Researcher: The target is MS1047, a YcgL domain-containing protein from Mannheimia succiniciproducens. Its site combines helices, loops and a little strand.

Target sequence: MLCAIYKSKKKEGMYLYVAKRDYFDEVPETLKMAFGTPNFVMLFNLLGEKKLVRAENQEVLKHIQEQGFYLQMPPKQESLFEQFKAEQKAKQTKNKTALKVR

Starting minibinder, 80 residues: SNSFSPLDEEVLMALVMIMQWDRQGKKDEVQEQAEDLLGFIKYMGAKNLKSRVKRQIRVMLKSIKGYKKVKRKLLEALEQ

Co-folded model of the target and the binder:
């Protein structure tokens, strides 16, 4: 089975796998908005001997069959949201430490 | 404008993660991410999000089952 692989221009490391080239009908609008312009990368044989680098062939196949797409998220990286979450946890730790010293 | 701000992009990515975890049945991850998203929206102010992005928050809330308390709080935060 062939799938079509696309990369996000604006979100480095984010990839979208669909059943056939140019077929995004089953991709949620929220995901399309986050992904931005899809840049075609290649057709890939999920049942062939070659393995995907950042995903497992059988997992990708299962998602495409069940949902119509597979999304590979970018590696975790510094973002405003991730920084916010980290700062909230750091404040909780500092407050706990400060109370113990006092 | 015709492009999303960095804040809009962060919210969109958080919504994508919630939908992915919901489809995987990862309820604790969805709950935690939704609570973190709520705090983030309160911190930055909902008025700084484009209407199209706020609409996608509402779409996400309709698509996931459960999470009644955090859903209510998110809807209230969008009205601020």

Modeller: All structures and binding effects here are computed predictions, not laboratory measurements. Each step is compared with the parent sequence, the best design so far.

Researcher: What does the binder mutation E10D do?

Modeller: Computed binding goes up, and D10 enters the parent sequence. On binder helix 1, E10 hydrogen-bonds to target S79 and the L80 backbone; D10 bonds to the backbones of both L80 and F81. The shorter side chain probably positions its carboxylate better against that backbone.

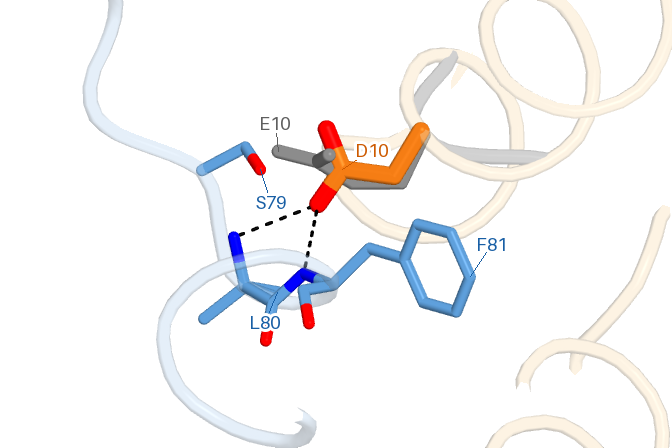
E10D beside target S79, L80 and F81, with the old side chain gray, the new one orange and target residues blue. Each close-up shows one of several predicted models, with close polar atoms joined by dashes; the text goes by what most predictions agree on, which may be fewer bonds.

Researcher: And P6V+F40V?

Modeller: It ranks slightly lower. V6 gains contact with target L80, but on helix 2, F40 covers target L80, F81 and F84, whereas V40 misses L80. Reduced hydrophobic coverage may be the cost, though neither mutation is isolated.

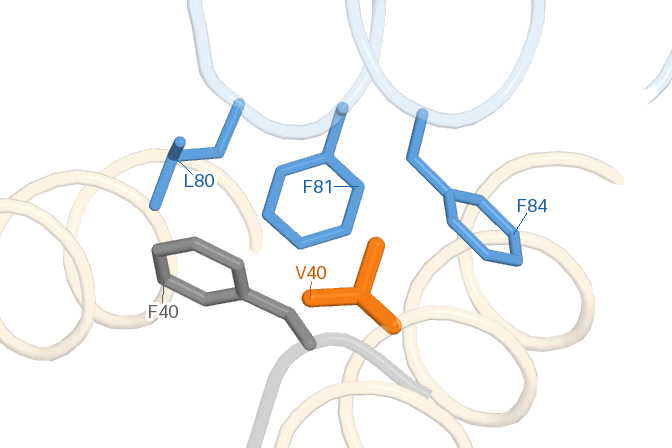
F40V with target L80, F81 and F84.

Researcher: How does R23S+R52E fare?

Modeller: The calculation disfavors it. Binder R23 only grazes target Q67, as S23 does H63. On helix 3, E52 largely gives up the arginine's contact with target M33. These small shifts don't clearly explain the drop.

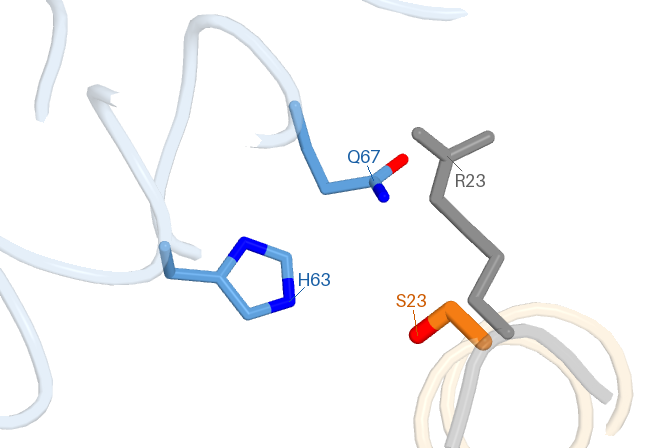
R23S with target H63 and Q67.

Researcher: What about E9D?

Modeller: Computed binding goes down slightly. Binder E9 forms salt bridges with target K10 and K11, while D9 reaches only K10. Glutamate's extra length seems to suit this lysine pair.

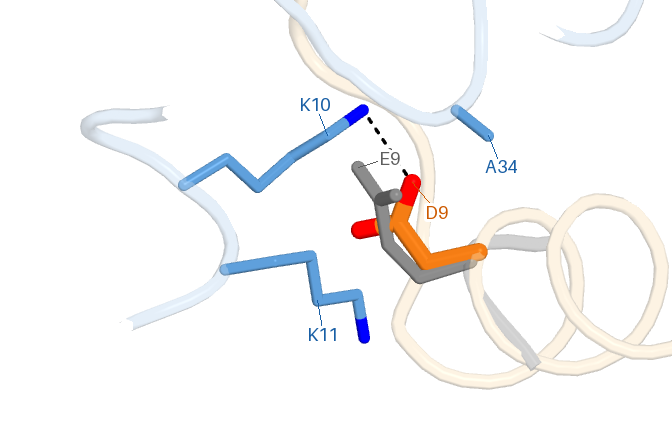
E9D with target K10, K11 and A34.

Researcher: What happens with E9F+D10F+G39L?

Modeller: It comes out far behind in the prediction. The binder cannot be placed reliably, so its new contacts are unknown. Phenylalanine can reproduce neither E9's salt bridges nor D10's hydrogen bonds, a plausible cause, but replacing G39 near target F84 could also contribute.

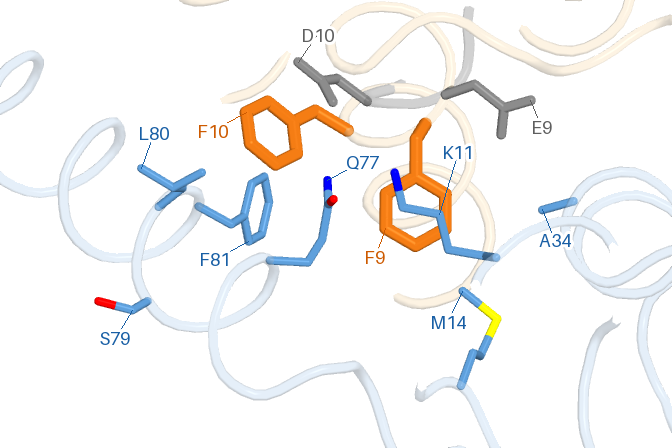
E9F+D10F with target residues including K11, S79, L80 and F81.

Researcher: And E9D+D10Y+Q56S?

Modeller: That ranks far lower. D9 bridges only to target K10, and Y10 rests against target L80 without the backbone hydrogen bonds. On helix 3, S56 loses Q56's hydrogen bonds to target T30. E9D alone costs little, so the other mutations, or the combination, probably account for most of the loss.

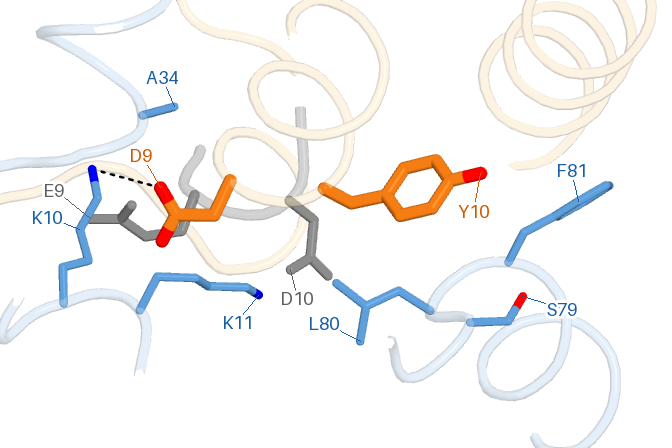
E9D+D10Y with target K10, K11, S79, L80 and F81.

Researcher: How about S3N+M60V?

Modeller: It comes out slightly ahead in the prediction, and both mutations join the parent sequence. Binder position 3 has no lasting target contact either way. On helix 3, V60 meets target T30, which M60 does not steadily touch. That packing may help, but its effect cannot be separated from S3N's.

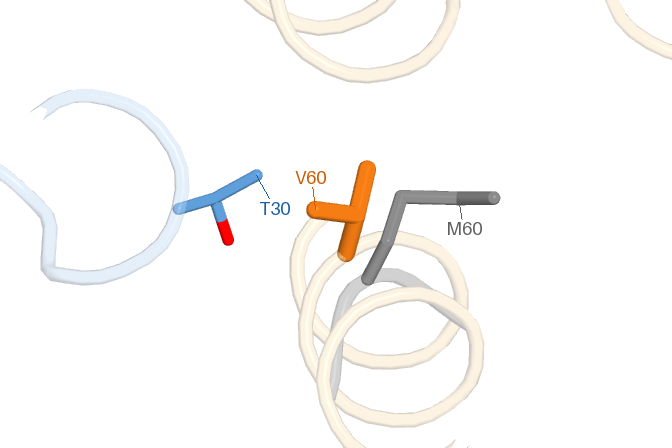
M60V with target T30.

Researcher: What does D10E do in this background?

Modeller: Computed binding goes down. E10 regains the hydrogen bond to target S79 but loses the one to the F81 backbone. This mirrors the first step and suggests that aspartate's backbone bonding is the more valuable arrangement.

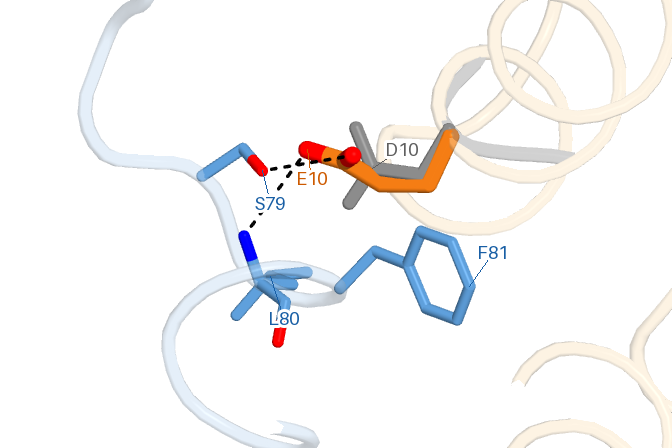
D10E with target S79, L80 and F81.

Researcher: And A14F?

Modeller: It is disfavored by the calculation. Both side chains touch target F81 from helix 1, but with F14, binder D10 stops packing against F81 and other contacts shift. The rigid ring may crowd this spot.

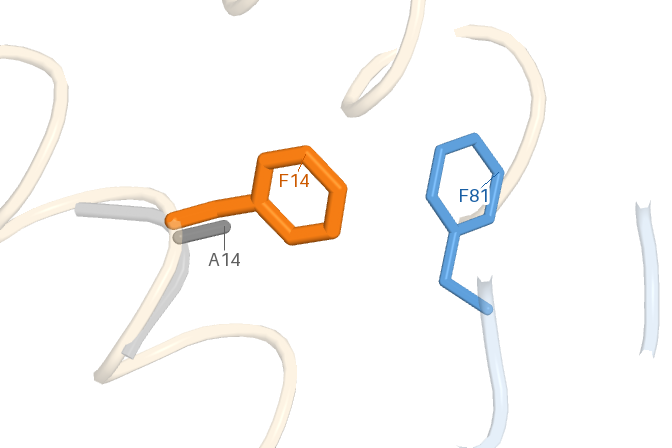
A14F with target F81.

Researcher: Where does F4L+R23S+R52V rank?

Modeller: About level, so the parent sequence stays. In the binder's opening loop, L4 keeps little of F4's contact with target M33, while V52 still lies against it. S23 drops the hydrogen bond to target Q67. None of the replaced side chains appears essential here.

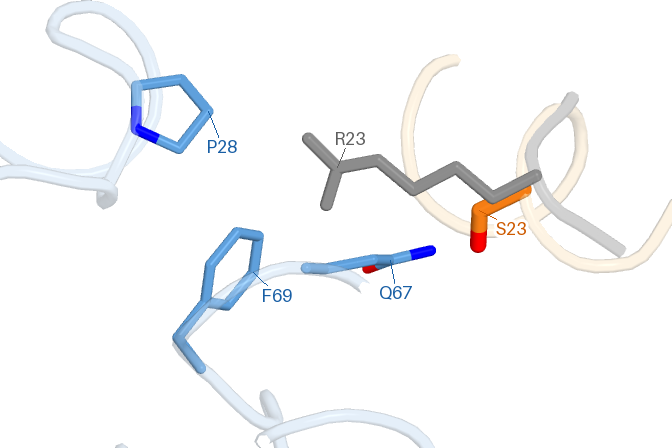
R23S with target P28, Q67 and F69.

Researcher: What about Q33F?

Modeller: Computed binding is essentially unchanged. On helix 2, F33 keeps the contact with target F81 but loses glutamine's hydrogen bond to target K85. New packing, such as binder L37 against F81, may compensate.

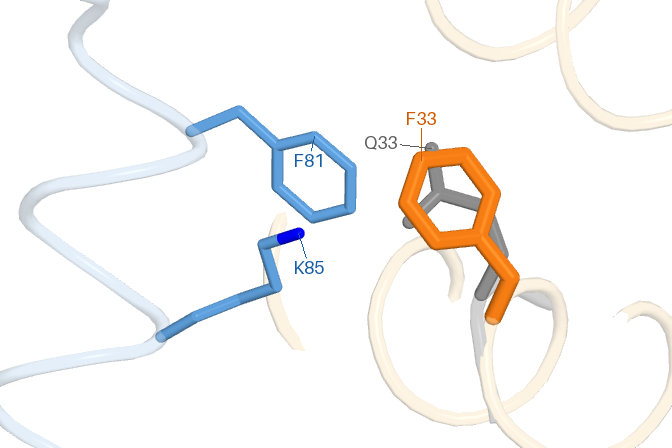
Q33F with target F81 and K85.

Researcher: And Q20M+R52E?

Modeller: It roughly ties in the prediction. On helix 1, Q20 touches target L71, and M20 adds F69, while E52 mostly lets go of target M33. A gain and a loss may cancel, or both may be negligible.

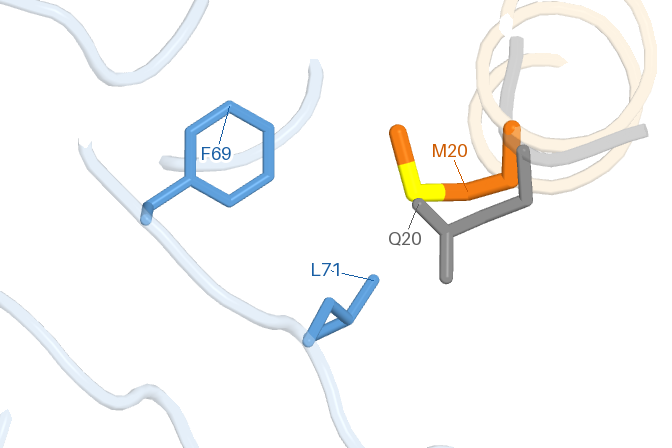
Q20M with target F69 and L71.

Researcher: What comes of L75I+E79K?

Modeller: The calculation has no real preference. Both positions lie on binder helix 4, with no persistent target contact before or after.

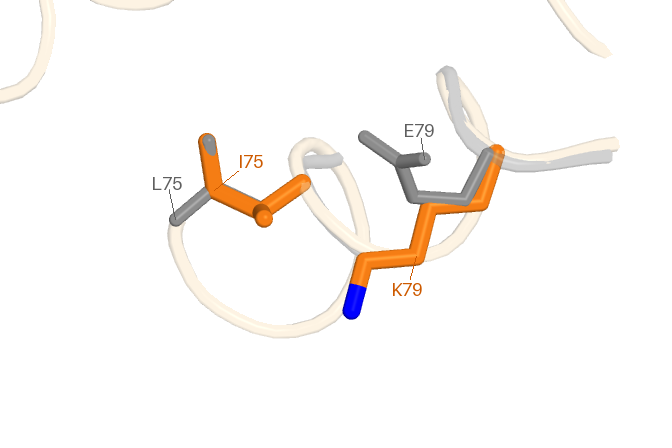
L75I+E79K, with no target residue near enough to draw.

Researcher: How does F4L+Q20M compare?

Modeller: It ranks about the same. M20 again adds target F69, while L4 merely brushes target K10 and M33, and binder R23 loses its hydrogen bond to target Q67. The wider methionine contact brings no net advantage in this pairing.

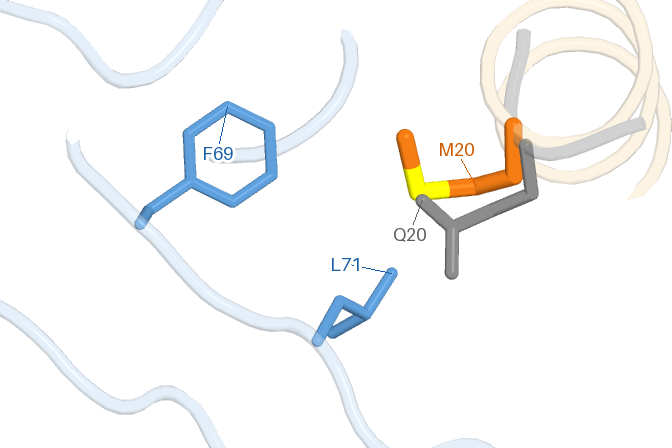
Q20M beside target F69 and L71.

Researcher: And A14L?

Modeller: Computed binding holds about steady, and A14 stays. Leucine touches target F81 as alanine does. Some bulk is therefore tolerated, which suggests that phenylalanine's difficulty lies in its larger, stiffer ring.

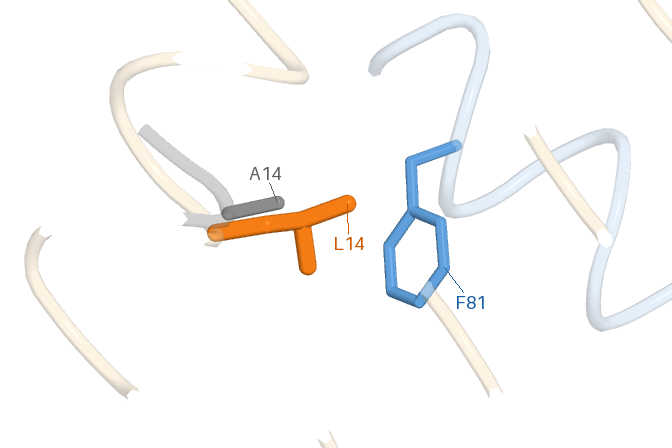
A14L with target F81.

Researcher: What does M17E+Q20M+S51P do?

Modeller: The calculation slightly favors it, making it the parent sequence. On helix 1, E17 keeps M17's contact with target M73 and adds a salt bridge to K76, though it also approaches the target's like-charged E82. M20 spans target F69 and L71, and binder position 51 has no stable contact either way. Since earlier steps containing Q20M are level, the salt bridge is a plausible contributor, but no mutation is isolated.

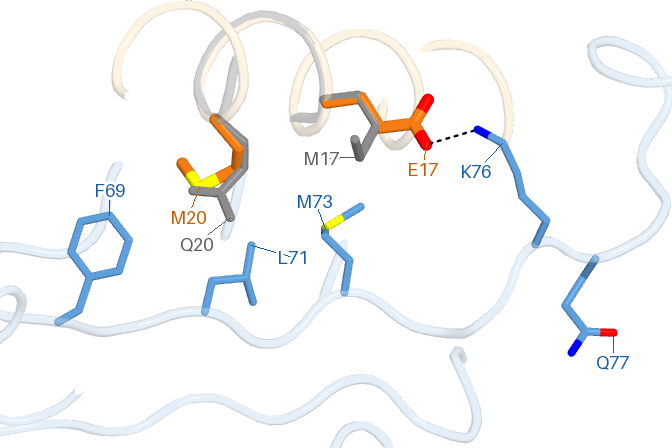
M17E+Q20M with target F69, L71, M73 and K76.

Researcher: Which design is best overall?

Modeller: That one, carrying S3N+E10D+M17E+Q20M+S51P+M60V. It ranks far higher than the start, and its interface is predicted with confidence.

Its sequence: SNNFSPLDEDVLMALVEIMMWDRQGKKDEVQEQAEDLLGFIKYMGAKNLKPRVKRQIRVVLKSIKGYKKVKRKLLEALEQ

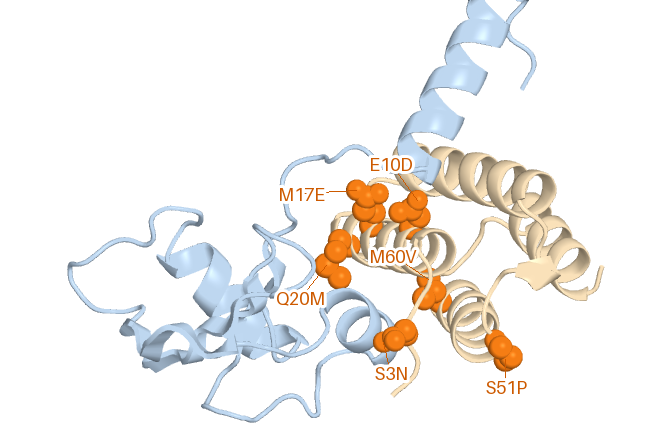
The whole final complex, with the target pale blue, the binder pale orange and side chains that differ from the start as orange spheres.

Researcher: So what does this target want from a binder?

Modeller: The predictions favor acids of particular lengths on helix 1: aspartate at 10 for the backbone of target L80 and F81, and, more mildly, glutamate at 9 for target K10 and K11. Binder L12, M13, L15, V16 and M19 form a hydrophobic face against target residues including M14, T30, M33 and M73, though no step varies them.

With support only from combined mutations, the predictions also favor aromatic F40 against target L80, F81 and F84, hydrogen-bonding Q56 and compact V60 at target T30, acidic E17 near target K76, and nonpolar M20 over target F69 and L71. Binder positions 4, 33, 75 and 79 accept the replacements tried.

They disfavor phenylalanine at binder position 14, the combination R23S+R52E and, most strongly, the multiple mutants that put an aromatic ring in place of D10.